Fitting a minibinder to an anticodon-binding domain

How does a small helical protein grip a surface where oily side chains sit among charged ones? Covering the oily groups can be favorable, but covering a charge costs it water, which the binder has to make up for. That is the problem posed by this site on an anticodon-binding domain-containing protein from Actinomycetes, where valine, leucine and isoleucine lie close to arginines and glutamates.

The target sequence: MQLAVLPVSEEQGEAAEKLMRRALEHGVRVEVLGAGHGTLGARIRAARLVPYQAVIGEREAADGGDLAAVRLRDGRRPGAVPAAELVGRIADQVAARGTALWEGV

The starting binder, 77 residues long: NTMDNLNKYLSKSERKQLEASAKDALAEAREEGKTPEQVRAYVISEGFEMVAMLAPGADEEAIYNDVAAYVDDLIAQ

Predicted complex (target, then binder):
Amino acid sequence: MQLAVLPVSEEQGEAAEKLMRRALEHGVRVEVLGAGHGTLGARIRAARLVPYQAVIGEREAADGGDLAAVRLRDGRRPGAVPAAELVGRIADQVAARGTALWEGV
Amino acid sequence: NTMDNLNKYLSKSERKQLEASAKDALAEAREEGKTPEQVRAYVISEGFEMVAMLAPGADEEAIYNDVAAYVDDLIAQ
Repeated sequence: MQLAVLPVSEEQGEAAEKLMRRALEHGVRVEVLGAGHGTLGARIRAARLVPYQAVIGEREAADGGDLAAVRLRDGRRPGAVPAAELVGRIADQVAARGTALWEGV
Repeated sequence: NTMDNLNKYLSKSERKQLEASAKDALAEAREEGKTPEQVRAYVISEGFEMVAMLAPGADEEAIYNDVAAYVDDLIAQ
């Protein structure tokens, strides 16, 4: 799995599913760890070894912004990133068959 | 209310998740038999990582201090 999507609450579930569908369209292995999977802290811990973690809270989903708060497995936090940019970067790295995380972050 | 000090970093729903996550981490640390000092450090670390992830670019020293204040109040309950 290359991307874990974590909606902060059930209210961001639709935005999380949208990001998952976009990732699947680009051949990215993705899972949504929704609010039913435990506290946000527990879900973040469960995803700690996943290369890309994308948290979607109120601010990220607001006004159709379609953003995600990104954390990389190596601990870098590039911040709120458009979903399309995130998926595009992951898909590019998958196509290059690299294990390198997000360049230039 | 020390959770109110976290308003500058987190939305309402994020603060609810921090509270639930901190209580969960606190219960877990106590069940594992950590010393009081180890319990405090563990819960602060968990809270810090969450706030820093949800509020990237914010002052991390300030985040740590505000999380620690909240965790100390939580433990005192």

Each variant is made from the best design so far and compared with it. All structures and outcomes here are computed predictions, so experiments could tell a different story.

With A20H, does the binder become less sticky toward the target? Prediction: no, it is about equally sticky. On the binder's second helix, A20 only grazes target T39, and histidine reaches far enough to rest against it. Meanwhile, binder Q17 loses its hydrogen bonds to the target backbone, and binder E46 shifts its packing from target R45 to G41. Gains and losses may cancel, and the mutation is not kept.

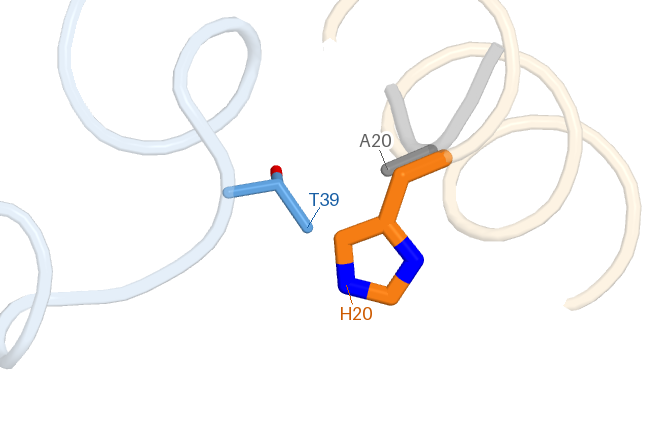
A20H beside target T39, with the old side chain in gray, the new one in orange and the target in blue. Here and below, any dashes link polar atoms that lie close in one sampled model; a bond that most other predictions lack is treated as absent in the text.

Will the target be bound less tightly after E46I+E49Q? Prediction: yes, less tightly. Both glutamates sit on the binder's third helix and form salt bridges, E46 with target R45 and E49 with target R77. Their neutral replacements make only glancing contact. Lost charge pairing is a plausible cause, though this variant cannot separate the two mutations. The starting design stays.

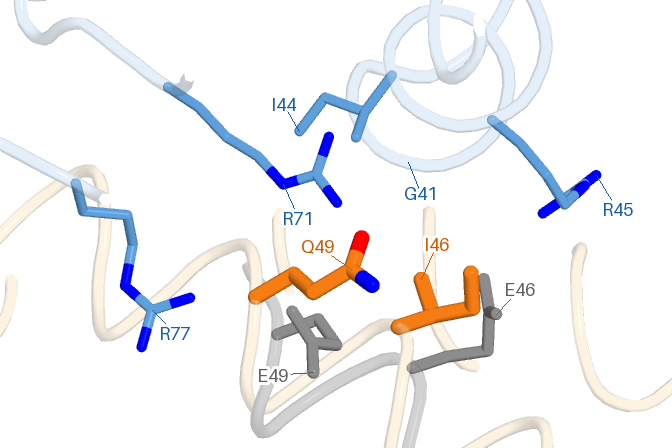
E46I+E49Q with target G41, I44, R45, R71 and R77.

True or false: with L54Q, the binder no longer binds as well as the best design so far. Prediction: true, it binds less well. Binder L54, on the third helix, leans against target V55. Glutamine keeps the backbone hydrogen bond to target R59 but gives up that nonpolar contact, and binder Q17 loses its hydrogen bonds to the target backbone. In this setting, leucine's packing seems useful, and it stays.

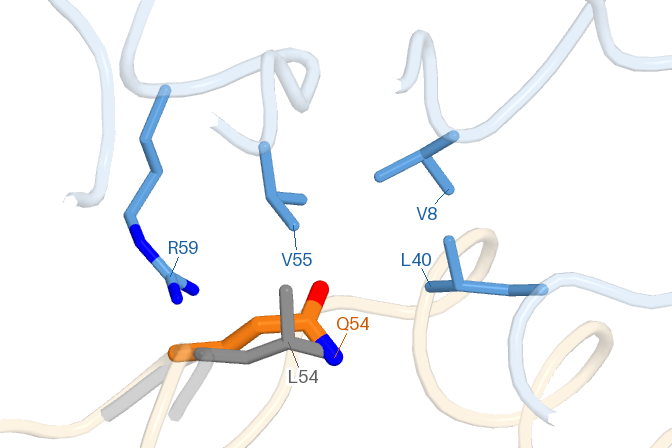
L54Q among target V8, L40, V55 and R59.

What does E46T do to the binder's affinity for the target? Prediction: it raises it greatly. Threonine trades the salt bridge with target R45 for a hydrogen bond and settles against target G41. Elsewhere, binder D24 gains a hydrogen bond to target T39, binder Y42 meets target R45 and binder M53 reaches target V70, although binder Q17 loses its hydrogen bonds to the target backbone.

Glycine has no side chain, so a short, branched residue opposite it may let the helices fit together better than a long glutamate does. E46T is carried forward.

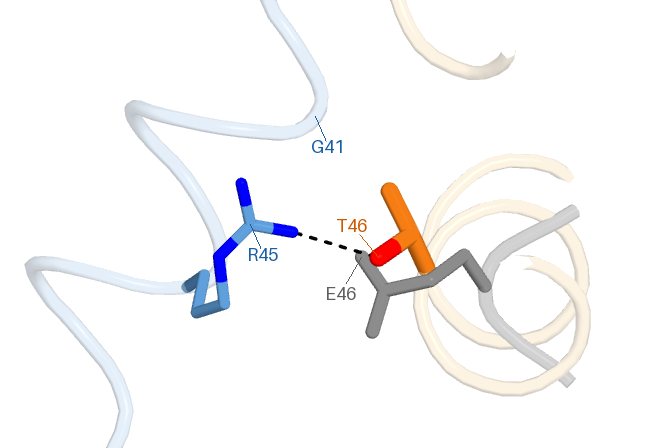
E46T next to target G41 and R45.

Does T46W+M53F make the binder less sticky? Prediction: yes, far less sticky. Both mutations put aromatic rings on the third helix. Tryptophan lies against target R45 but loses threonine's hydrogen bond and its contact with target G41. Phenylalanine keeps methionine's contacts with target V55, V70 and R71, adds I44, Q53 and A69, and loses R77. The extra bulk may disturb the fit, but neither mutation can be blamed alone. Both are dropped.

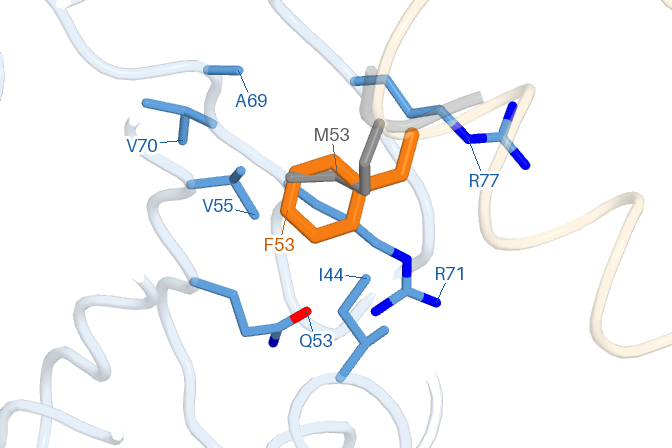
M53F amid target I44, Q53, V55, A69, V70, R71 and R77.

After Q17H+Y42F, will the target be held less tightly? Prediction: no, more tightly. On the second helix, histidine touches target V8 as glutamine does. On the third, phenylalanine keeps a ring against target R45 while giving up tyrosine's hydrogen bond to it. These contacts do not explain the gain, and either mutation could be responsible. Both join the best design so far.

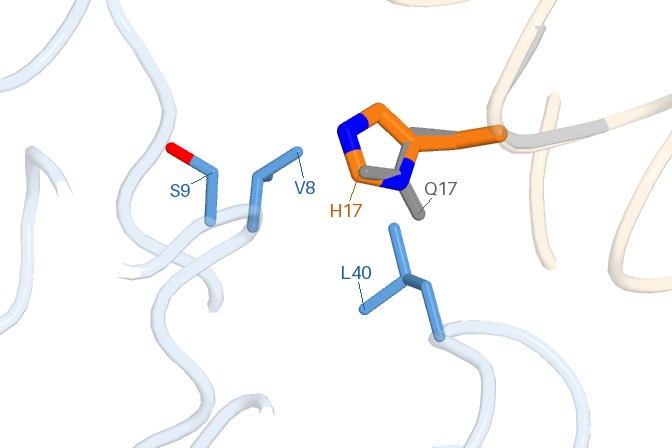
Q17H near target V8, S9 and L40.

True or false: E14D weakens binding. Prediction: true, the design binds less well. Binder E14, on the second helix, forms a salt bridge with target R59. Aspartate has the same charge but is one carbon shorter. It loses the bridge, hydrogen bonds to the backbone of target E58 and lies near the negative charge of target E60. Reach appears to matter as well as charge, so glutamate stays.

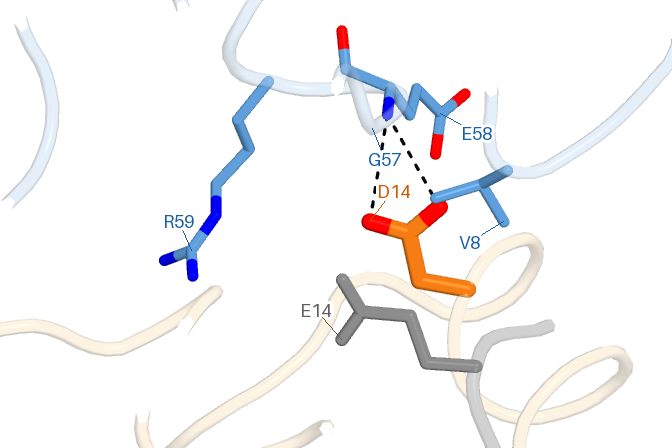
E14D with target V8, G57, E58 and R59.

What does S21L do to affinity? Prediction: it lowers it sharply. Binder S21, on the second helix, hydrogen bonds to the backbone of target G41. With leucine, the binder cannot be placed reliably on the target, so there are no new contacts to interpret. Leucine lacks the hydroxyl and is probably too large for such a close approach. Serine is retained.

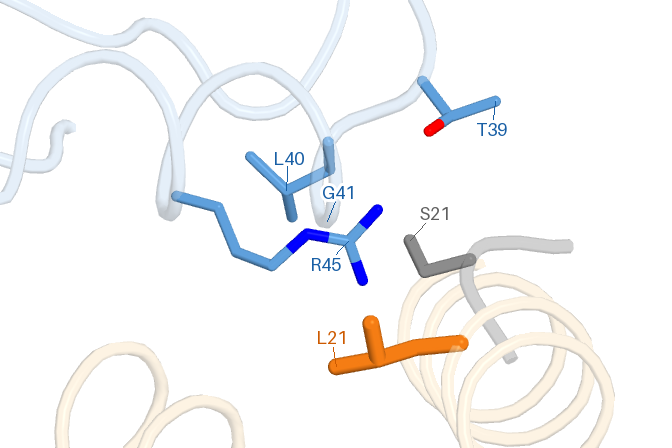
S21L beside target T39, L40, G41 and R45.

With S21L+A52W, does the binder become less sticky? Prediction: yes, much less. Alongside the serine that bonds to target G41, this variant replaces a third-helix alanine that rests against target R77. Again, no trustworthy bound arrangement emerges. S21L alone is enough for a large predicted loss, so we learn only that A52W does not rescue it. Neither is kept.

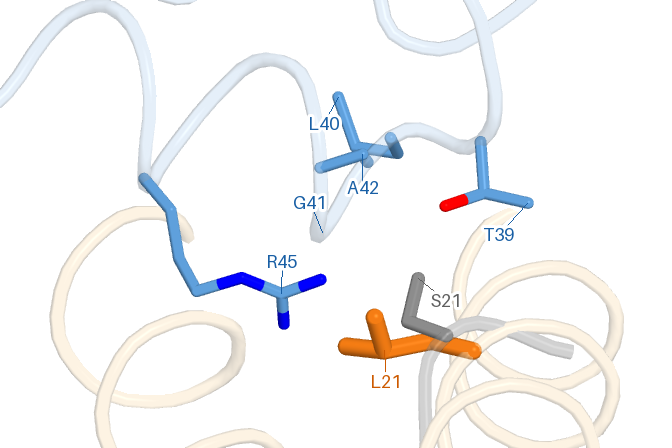
S21L with target T39, L40, G41, A42 and R45.

Will the target be bound less tightly after E14W+A25Y? Prediction: yes, far less tightly. Both mutations are on the second helix. One removes the salt bridge to target R59, and the other puts a large ring where alanine just brushes target R45. The modelled complex is too uncertain to read, leaving lost charge pairing and crowding as possible causes. The pair is set aside.

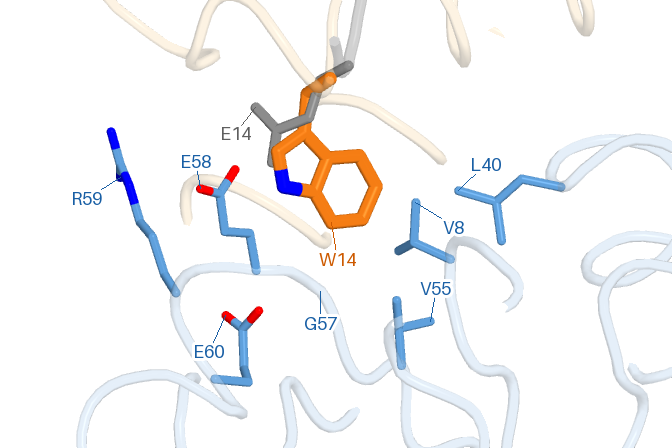
E14W among target V8, L40, V55, G57, E58, R59 and E60.

True or false: with F42W+E49Q, binding falls short of the best design so far. Prediction: true, it is weaker. Tryptophan preserves the ring contact with target R45 and adds a backbone hydrogen bond to it. Glutamine, however, gives up the salt bridges from binder E49 to target R71 and R77 and only skims target I44. Both variants containing E49Q fare worse, which suggests the charge is useful, although that mutation is never tested alone. Neither change is kept.

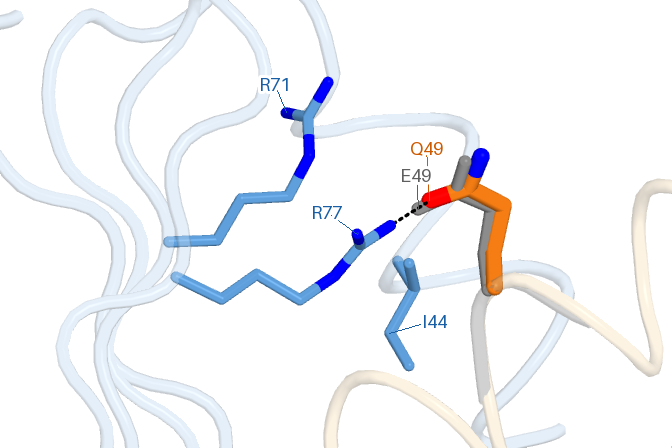
E49Q near target I44, R71 and R77.

How does F48H affect affinity? Prediction: it holds about steady. Either ring at this third-helix position makes only faint contact with target R77. Binder M53 gains a contact with target A69, while binder M50 loses one with target G41. Position 48 seems peripheral to the interface, and phenylalanine stays.

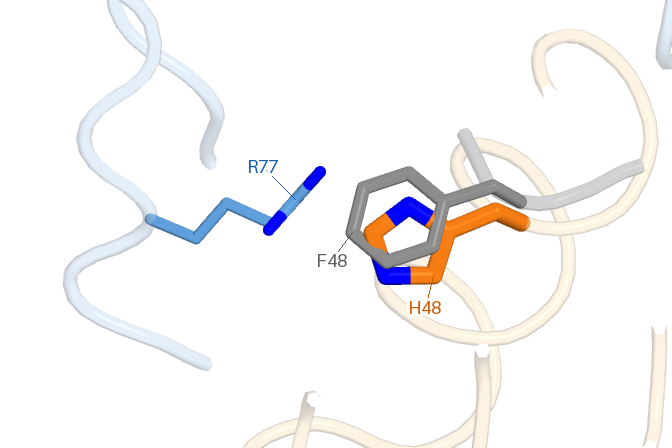
F48H beside target R77.

Does M50V leave the binder less sticky? Prediction: no, it becomes stickier. On the third helix, methionine touches target L40 and G41, whereas valine touches only L40. Farther away, binder Y9 gains a backbone hydrogen bond to target R59 and binder S11 gains a hydrogen bond to target E58, though binder E14 now sits near that same negative residue. A compact nonpolar side chain may let the whole binder seat better. M50V is carried forward.

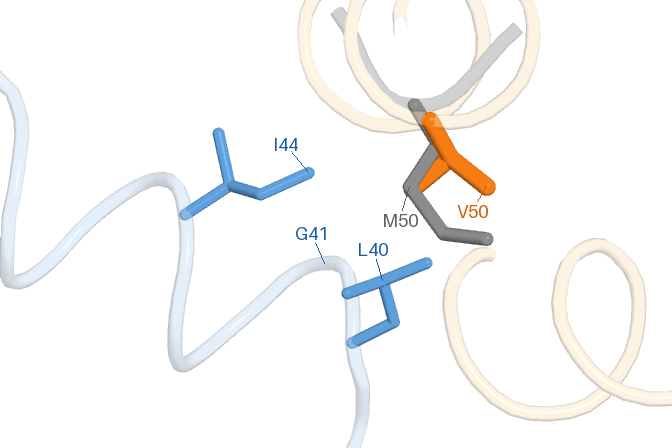
M50V with target L40, G41 and I44.

Will T46I loosen the hold on the target? Prediction: no, it is about equally tight. Isoleucine cannot make threonine's hydrogen bond to target R45, but it nestles against both that arginine and target G41. Both side chains branch close to the backbone, so shape may count for more here than the hydroxyl. The tie also casts further suspicion on E49Q in the earlier E46I+E49Q variant. Threonine stays.

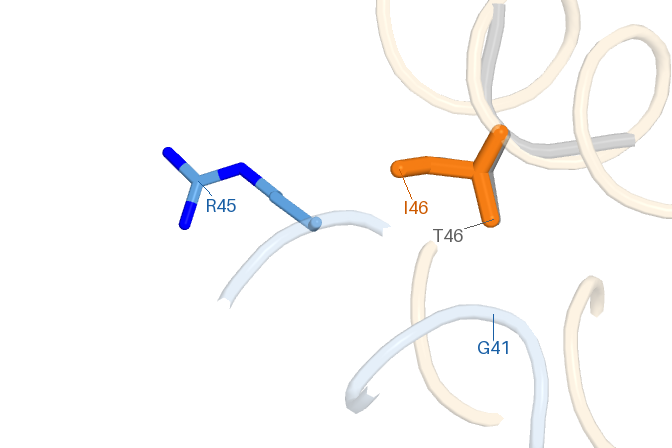
T46I next to target G41 and R45.

True or false: L54Q, made in the present best design, weakens binding. Prediction: false, it binds about as well. Leucine now lies against target V8 and L40. Glutamine loses the V8 contact but keeps L40 and the backbone hydrogen bond to target R59, and new packing appears elsewhere, including binder E49 against target I44. The same mutation lowers predicted binding in the starting design, so its cost seems to depend on its surroundings. Leucine is retained.

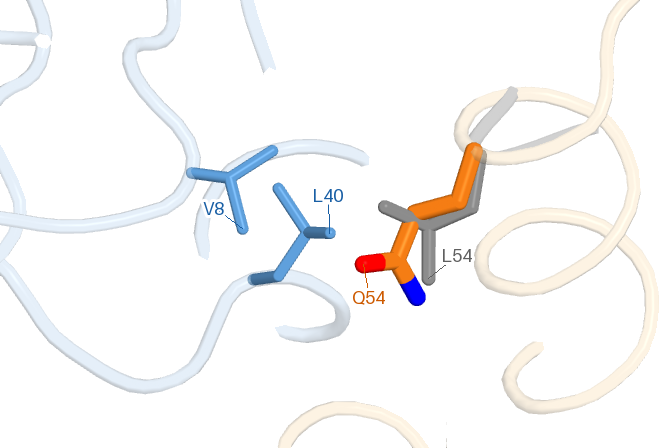
L54Q beside target V8 and L40.

What does F42L do to affinity? Prediction: nothing meaningful. Phenylalanine rests against target R45, while leucine hardly reaches it. The ring contact therefore seems to contribute little in this design. With no gain, phenylalanine stays.

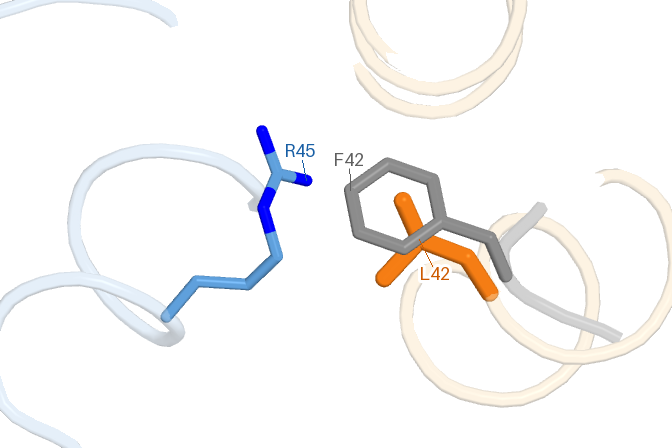
F42L near target R45.

With S11T+T46I, does the binder become less sticky? Prediction: no, it is about equally sticky. In the loop before the second helix, threonine preserves serine's hydrogen bond to target E58. Isoleucine at binder position 46 again trades a hydrogen bond for packing against target R45 while staying next to target G41. Each replacement seems to do much the same job as the original, and neither is adopted.

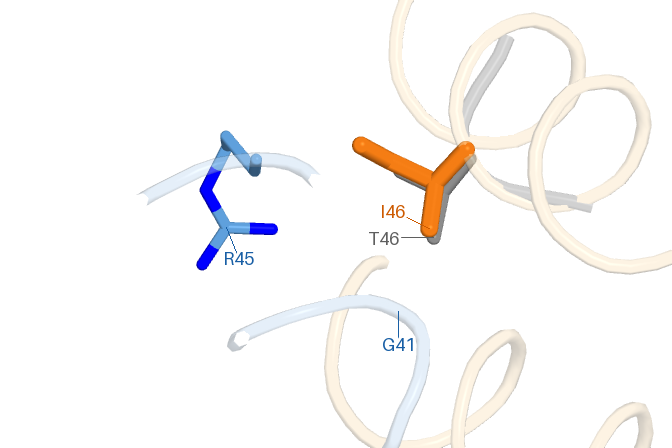
T46I with target G41 and R45.

The best design overall carries Q17H+Y42F+E46T+M50V. It is predicted to bind far better than the start, and its interface is modelled with confidence.

Its sequence: NTMDNLNKYLSKSERKHLEASAKDALAEAREEGKTPEQVRAFVISTGFEVVAMLAPGADEEAIYNDVAAYVDDLIAQ

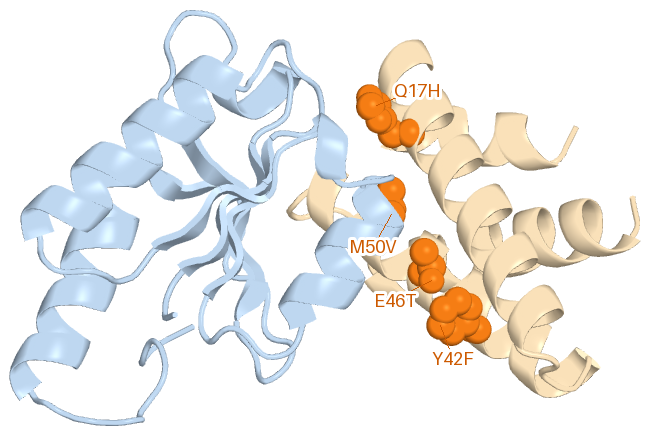
The final complex, with the target in pale blue, the binder in pale orange and the side chains that differ from the start as orange spheres.

The predictions favor a binder whose third helix covers the target's nonpolar patch with moderately sized side chains. Binder V50 meets target L40, binder L54 meets target V8 and L40, and binder M53 spreads across target I44, V55 and the strand from A69 to R71. Near target G41, they favor compact residues: a serine at binder position 21 to hydrogen bond with the backbone, and a branched threonine or isoleucine at 46.

Around that core, the predictions favor acidic side chains long enough to reach arginines, with binder E14 pairing with target R59 and, on less direct evidence, binder E49 with target R71 and R77. Binder E28 and E60 also form salt bridges, but no variant tests them. Binder H17 and F42 are favored as a pair, while positions 11, 42 and 48 tolerate modest changes, and 54 accepts glutamine only in the later setting. The changes to avoid in the binder are leucine at 21, glutamate at 46, large aromatics at 46 and 53 together, a shorter acid at 14 and, probably, loss of the charge at 49.